Mutating a nanobody against a DUF2203 protein

Our target is a DUF2203 domain-containing protein from an Acidobacteriota bacterium, with this sequence: MADSAAADKKRFTYDEAVRLLPEVRRITDAAYRAVDSASAEASTTEQAQAQVEALVTRWAQDVMALGLEVKGLWLVDFDSGSGYYCWQYPEEGLQFFHTYEEGFRGRTRIH

Our starting nanobody, numbered sequentially rather than by an antibody scheme, is this: EVQLVESGGGLVQAGGSLRLSCVASGITFGLVEMAWYRQPPGNERDWVATIVAGMTSYADSVKGRFTVSRDNAKNTLYLQMNSLEPEDTATYYCWDYWSSIWGQGTLVTVSS

Folding the sequences together gives this model.
């Protein structure tokens, strides 16, 4: 049930999203590197898959606890109330937006 | 180019089950969001279920009855629909977050 995740969701002005992005980037960078290390060190495909799934799940939980939406690996959407500010690791800033009806390829540059 | 093709729809009696499939052709990362939507006759398209990074979520009206899953090796998204009700009658569409593309839909009719 998504009731707790829905209770944690919020809507962001652009400025609020930009201020939060450094924390999102830090969390995502750490998870990205942990997944990379786990994949490189795993002795079996099964071991790699189990470790990666756990790391991805934790990352997704941490991102959602900030009120954000996970749209893929490593894709995060900030709900603005009229669409999403869209960020894909390791993009340097929050530069893209798309409507609720669009997805990644439909995003356009804000500036 | 990415294409999404839904199948598995049909006529079924209330209480019955159907399994819908959505085959993606072209390129789709198995780690991006995919979703099922449905459009009841004369109504707008409603969200049904989402799968992203192994996590699933469901509209309240289908929770406990429908299960979304994916087979990344086959680029196929599934919707297992159990305990079907007449209110589930709709054209079912799959949607891909990466490409922002919809399938053509598959009609499900649930008779009372």
């Amino acid at each position: 049930m998504a009731d707790s995740a829905a209770a944690d969701k919020k809507r962001f002005t652009y400025d609020e999203a930009v201020r939060l992005l450094p924390e999102v980037r830090r969390i995502t960078d750490a998870a990205y590197r942990a997944v990379d290390s786990a994949s490189a060190e795993a002795s079996t495909t099964e071991q790699a898959q189990a470790q990666v799934e756990a790391l991805v799940t934790r990352w997704a939980q941490d991102v959602m606890a900030l009120g954000l939406e996970v749209k893929g690996l490593w894709l995060v959407d900030f709900d603005s109330g009229s669409g999403y500010y869209c960020w894909q690791y390791p993009e340097e800033g929050l530069q893209f937006f798309h409507t609720y009806e669009e997805g990644f390829r439909g995003r356009t540059r804000i500036h | 180019e990415v294409q999404l093709v839904e199948s598995g729809g049909g006529l079924v009696q209330a209480g019955g089950s159907l399994r819908l499939s959505c085959v993606a052709s072209g390129i789709t990362f198995g780690l991006v969001e995919m979703a099922w939507y449905r459009q009841p006759p004369g109504n707008e398209r409603d969200w049904v279920a989402t799968i992203v990074a192994g996590m699933t979520s469901y509209a309240d009206s289908v929770k406990g009855r429908f299960t979304v899953s994916r087979d990344n090796a086959k680029n196929t998204l599934y919707l297992q629909m159990n305990s079907l009700e007449p209110e589930d009658t709709a054209t079912y569409y799959c949607w891909d977050y990466w490409s922002s593309i919809w399938g053509q839909g598959t009609l499900v009719t649930v008779s009372s």

Every structure and binding outcome here comes from prediction, and none has been measured.

We begin with Y97W and W98L, both in the binder's CDR3 loop, which together appear to impair predicted binding severely. In the starting design, Tyr97 hydrogen bonds to the target's Asp77 and His98, pairs backbones with Phe104, and packs against Lys71, Leu75 and Gly103. Its neighbour Trp98 lies against the target's Phe104 and Arg105. The variant has no reliable pose. Losing the tyrosine hydroxyl may matter, but we cannot separate the two mutations. The starting sequence remains our working design.

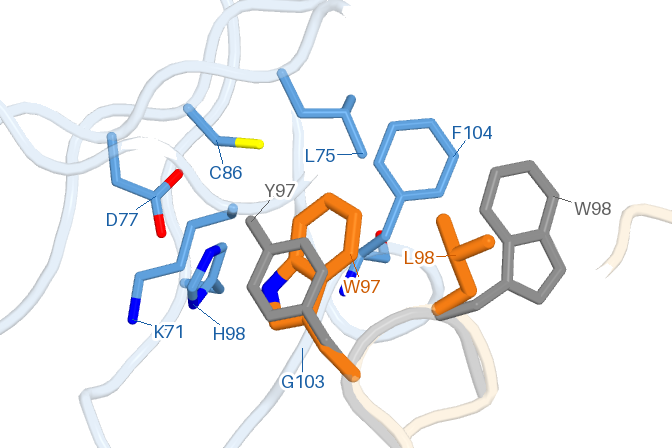
Y97W and W98L are overlaid on the earlier pose, with old side chains gray, new ones orange, and target residues including Asp77, His98 and Phe104 blue. Dashes in these pictures mark polar contacts in a single prediction; the text counts only contacts that most of the models share.

For the variant with W95N and W98P, the modelled interface binds far worse. The binder's Trp95 normally rests on the target's Gly103, and Trp98 shares a backbone hydrogen bond with the target's Arg105. With both rings gone, no dependable placement emerges. Proline also restricts the backbone and lacks an amide hydrogen, so it may distort CDR3.

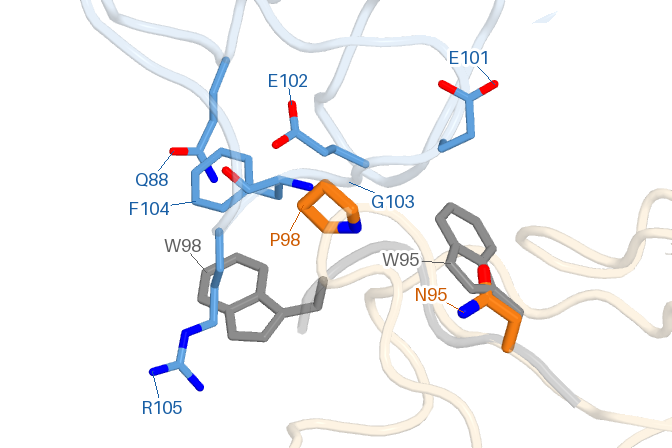
W95N and W98P are laid onto the earlier pose beside target Gly103, Phe104 and Arg105.

With L31Y in CDR1 and A53G in CDR2, the binder is predicted to bind about as before. Leu31 has a backbone hydrogen bond to the target's Leu73, whereas Tyr31 packs against Val56 and Leu73. Ala53 only grazes that same Val56, and glycine makes no lasting contact. The pose shifts, with binder Trp98 gaining target Leu75 and binder Ser100 leaving target Glu102. These changes may cancel out, and neither mutation is kept.

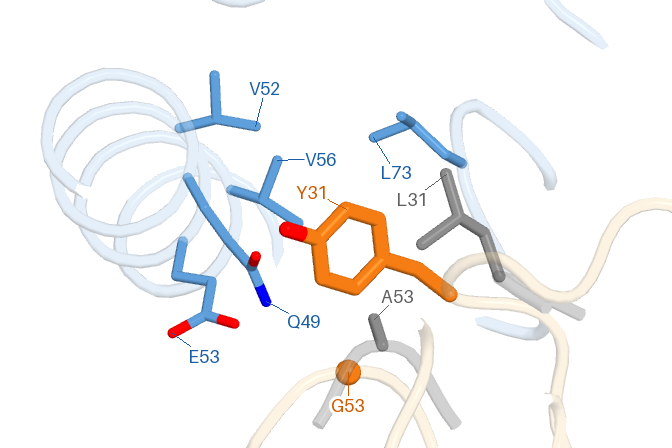
L31Y and A53G appear with target Glu53, Val56 and Leu73.

The V52K variant's predicted affinity sinks far below that of the working design. Val52, in CDR2, nestles against the target's Val70 and Lys71, while the lysine version cannot be placed with confidence. A long, positive side chain probably fits poorly beside a valine and another lysine.

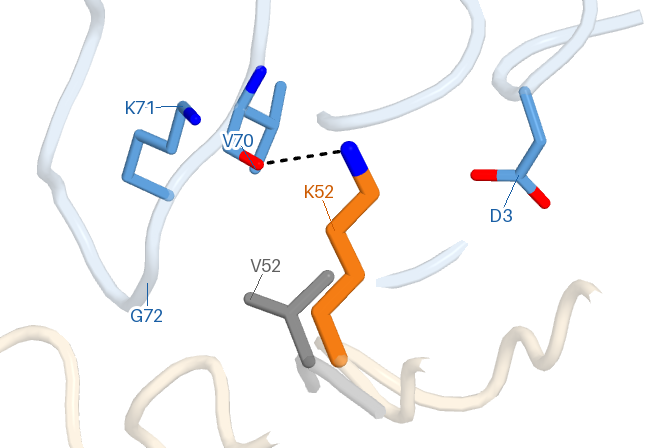
V52K is shown with target Val70, Lys71 and Gly72.

Combining L31G with Y97V is expected to leave the binder much less able to bind. Glycine could loosen CDR1 where its backbone bonds to the target's Leu73, and valine cannot supply the tyrosine's hydrogen bonds to the target's Asp77 and His98. Without a trustworthy pose, either explanation stays tentative.

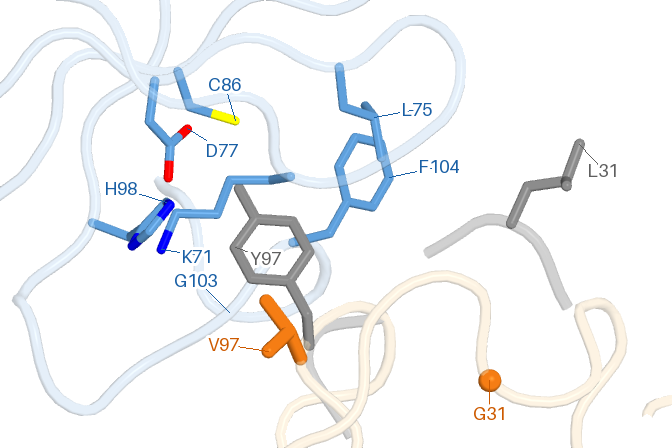
L31G and Y97V are superimposed on the earlier pose near target Asp77, His98 and Phe104.

The computed outcome for A53D with M55I, compared with the working design, is a loss. In CDR2, Ala53 brushes the target's Val56, and Met55 packs against its Ala60, Met64 and Val70. The new contacts are uncertain, but this nonpolar surface may suit neither a charged aspartate nor a shorter, branched isoleucine.

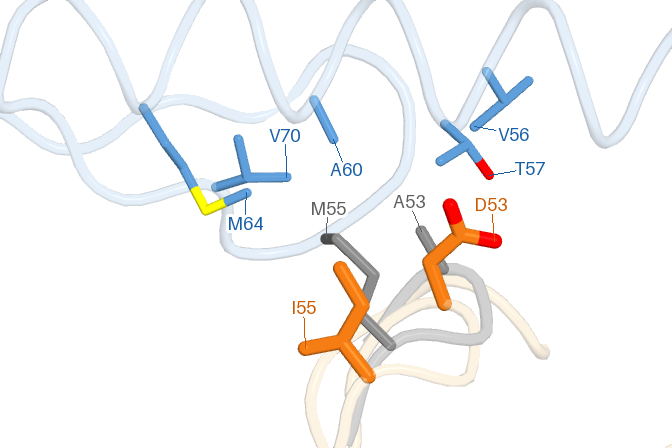
A53D and M55I appear with target Val56, Ala60, Met64 and Val70.

Next, Y97L with S100K appears to weaken predicted binding greatly. Leucine has nothing to offer the tyrosine's polar partners. The binder's Ser100 sits against the target's Glu102 and hydrogen bonds to the Gly103 backbone. You might imagine lysine pairing with that glutamate, but no convincing complex forms to support the idea.

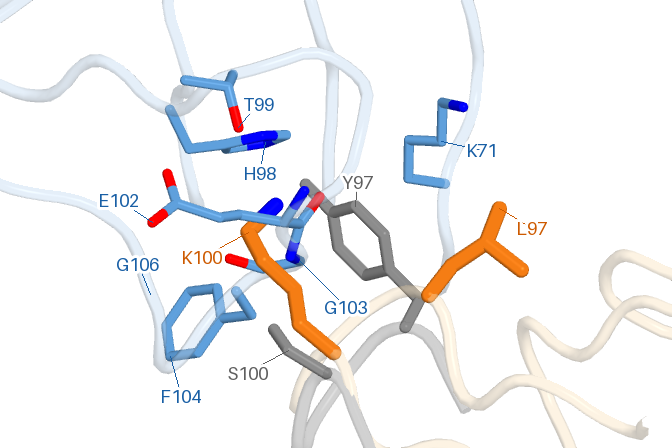
Y97L and S100K are overlaid on the earlier pose near target His98, Glu102 and Gly103.

For the variant carrying E33W and Y97H, the interface is predicted to bind far worse. Glu33, in CDR1, holds the target's Lys71 through packing, a backbone hydrogen bond and a salt bridge. Tryptophan removes the charge, while histidine may be too short to reach the partners of Tyr97. The pose is unresolved, and either mutation could be responsible.

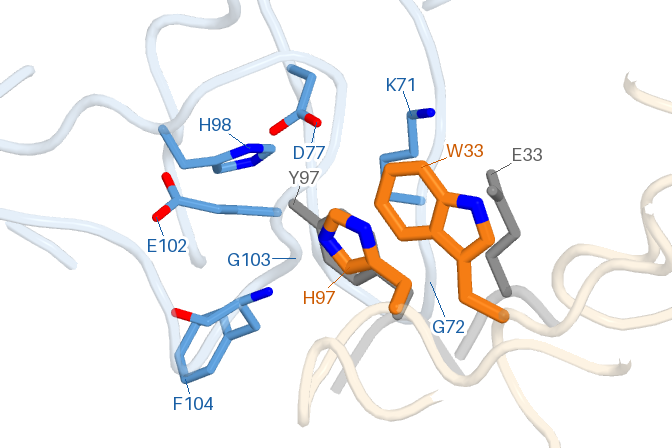
E33W and Y97H are laid onto the earlier pose beside target Lys71, Asp77 and His98.

Given W98V and S100H, the modelled binder binds much less readily. Valine probably cannot cover the target's Phe104 and Arg105 as Trp98 does, and histidine may crowd the spot where serine meets the target's Gly103. We have no firm pose in which to check either idea.

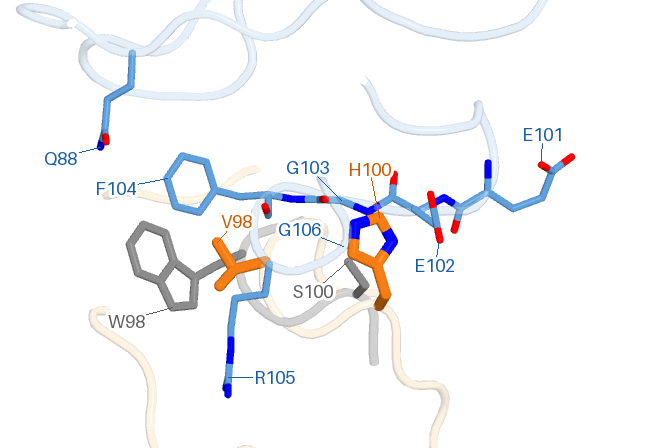
W98V and S100H are superimposed on the earlier pose near target Gly103, Phe104 and Arg105.

With V52Q and W98Q, computed affinity falls far below the working design's. Polar amides replace two hydrophobic side chains, one facing the target's Val70 and the other its Phe104. The binder finds no settled position, plausibly because glutamine is a poor partner for those surfaces.

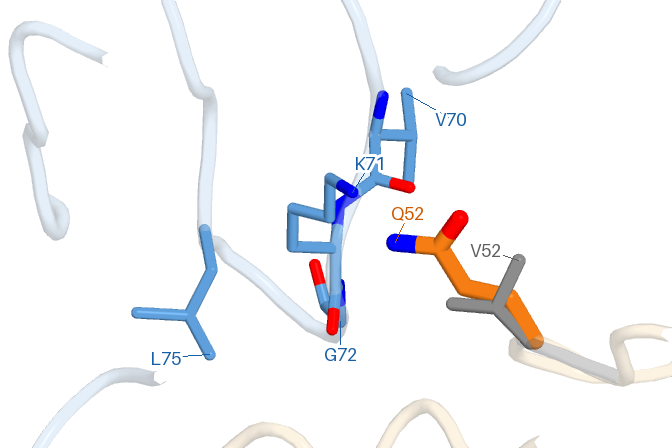
V52Q is overlaid on the earlier pose beside target Val70 and Lys71.

Y97N alone is expected to leave the binder far less able to bind. Here we isolate the tyrosine, and replacing it is enough to lose a credible pose. Asparagine can form hydrogen bonds, but it is short and has no ring. The site probably needs both the packing and the reach to the target's Asp77 and His98.

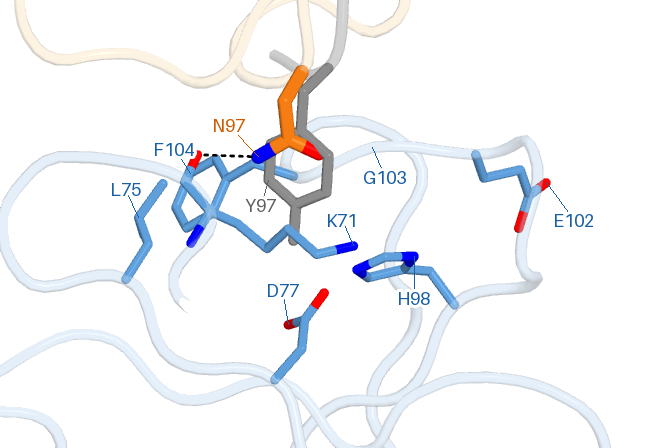
Y97N is shown with target Lys71, Asp77, His98 and Phe104.

For W95R with W98V, the predicted outcome is a heavy loss. The two tryptophans cover the target from Gly103 to Arg105, and a charged arginine and a small valine give no reliable arrangement there. Lost packing is a reasonable guess, though we cannot divide the blame.

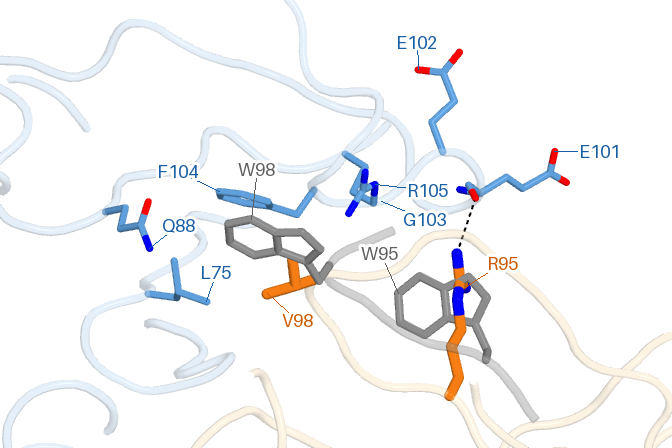
W95R and W98V appear with target Gly103, Phe104 and Arg105.

Next, V32A with S99N appears to improve predicted binding. In CDR1, alanine skims the target's Lys71, Gly72 and Leu75 just as valine does. In CDR3, Ser99 hardly reaches the target's Arg105, whereas the longer Asn99 packs against it and forms a hydrogen bond. Binder Trp98 also gains target Leu75, while binder Met55 and Ser100 lose target Met64 and Glu102, respectively. The new hydrogen bond may help, but neither mutation is tested alone. Both enter the working design.

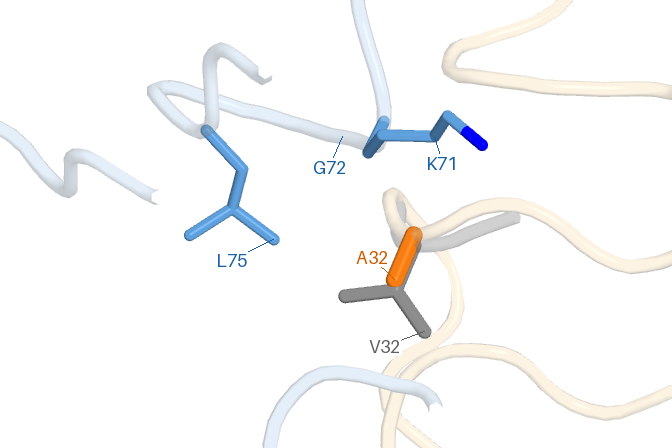
V32A is shown with target Lys71, Gly72 and Leu75.

For the variant adding Y97T and S100K, the modelled interface binds far worse. Threonine is probably too short to bridge the target's Asp77 and His98, and lysine replaces a serine bonded to the target's Gly103. No clear pose results, and the working design stands.

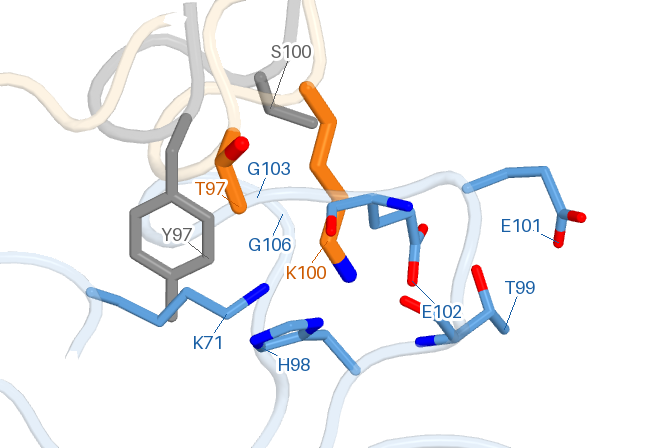
Y97T and S100K are laid onto the earlier pose near target His98, Glu102 and Gly103.

With Y97R and N99L, the binder is predicted to bind much less readily. Arginine could in principle pair with the target's Asp77, but it also brings positive charge near Lys71. Leucine cannot reproduce the asparagine's hydrogen bond to the target's Arg105. Both explanations are inferences, since the variant's placement is uncertain.

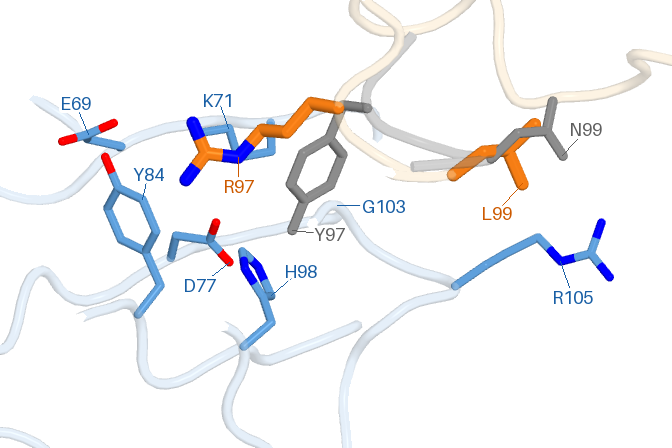
Y97R and N99L are superimposed on the earlier pose near target Lys71, Asp77 and Arg105.

The A53L variant's predicted affinity rises above that of the working design. Where alanine merely brushes the target's Val56, leucine packs against Val56, Trp59, Gly72 and Leu73. The binder's Met55 also recovers the target's Met64. This single mutation seems to fill a hydrophobic hollow, which would fit the earlier setback involving aspartate here. We carry it forward.

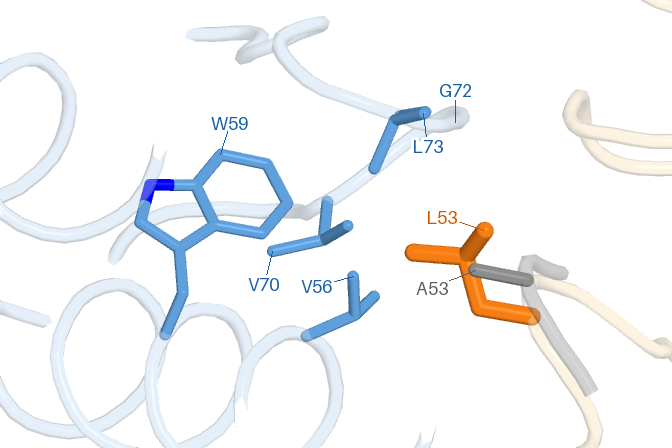
A53L appears with target Val56, Trp59, Gly72 and Leu73.

Pairing G54F with W98M is expected to leave the binder better able to bind. Gly54 has no stable contact, but Phe54 lies against Glu53 and Val56 on a target helix. Met98 preserves the tryptophan's packing with the target's Leu75 and Phe104 and its backbone bond to Arg105, so a ring is apparently unnecessary there. Binder Leu53 gains target Val70 and binder Tyr97 gains target Leu75, although binder Leu31 lets go of target Leu73. The added helix contact may explain the gain, but the mutations arrive together, and both are kept.

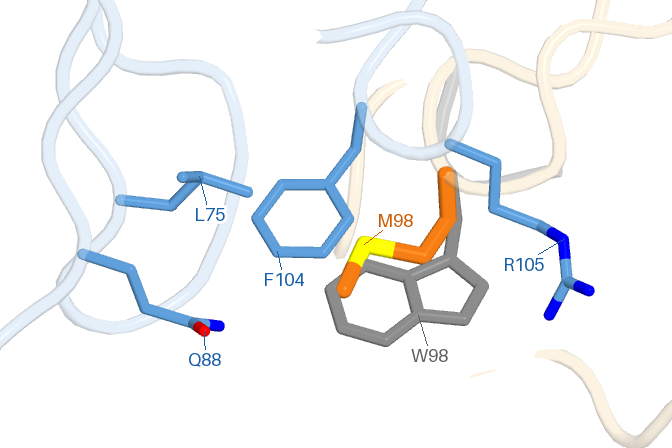
W98M is shown with target Leu75, Phe104 and Arg105.

The best design overall therefore carries V32A, A53L, G54F, W98M and S99N, and is predicted to bind far better than the start. Its sequence is: EVQLVESGGGLVQAGGSLRLSCVASGITFGLAEMAWYRQPPGNERDWVATIVLFMTSYADSVKGRFTVSRDNAKNTLYLQMNSLEPEDTATYYCWDYMNSIWGQGTLVTVSS

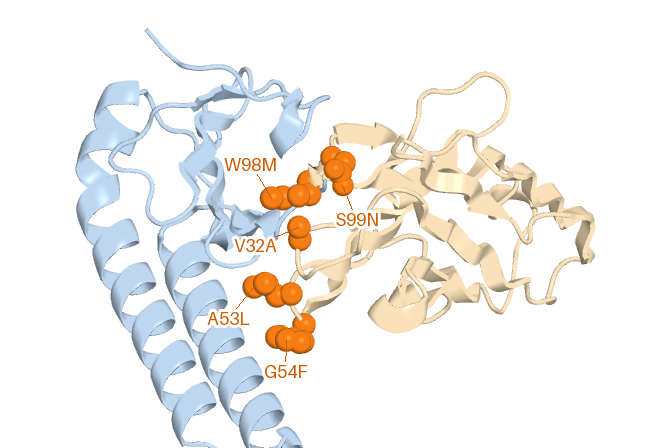
The final complex shows the target in pale blue and the binder in pale orange, with side chains that differ from the start as orange spheres.

So what does this target want? In CDR3, the predictions favor tyrosine at 97, with a ring for packing and a hydroxyl for the target's Asp77 and His98. Around it, they favor keeping Trp95 and the small Ser100 against the target's Gly103, with methionine or tryptophan at 98 against its Phe104. Asn99 is favored together with Ala32, though neither is among the final design's main contacts.

In CDR1, they favor an acidic Glu33 facing the target's Lys71. In CDR2, they favor hydrophobic side chains from 52 through 55, covering the target's helix and Val70. The framework's Trp47 adds packing against the target's Ala2 and Asp3. Above all, the predictions argue against replacing Tyr97 or putting lysine at 52. Less directly, because these come only in pairs, they argue against aspartate at 53 and against leucine, valine, proline or glutamine at 98.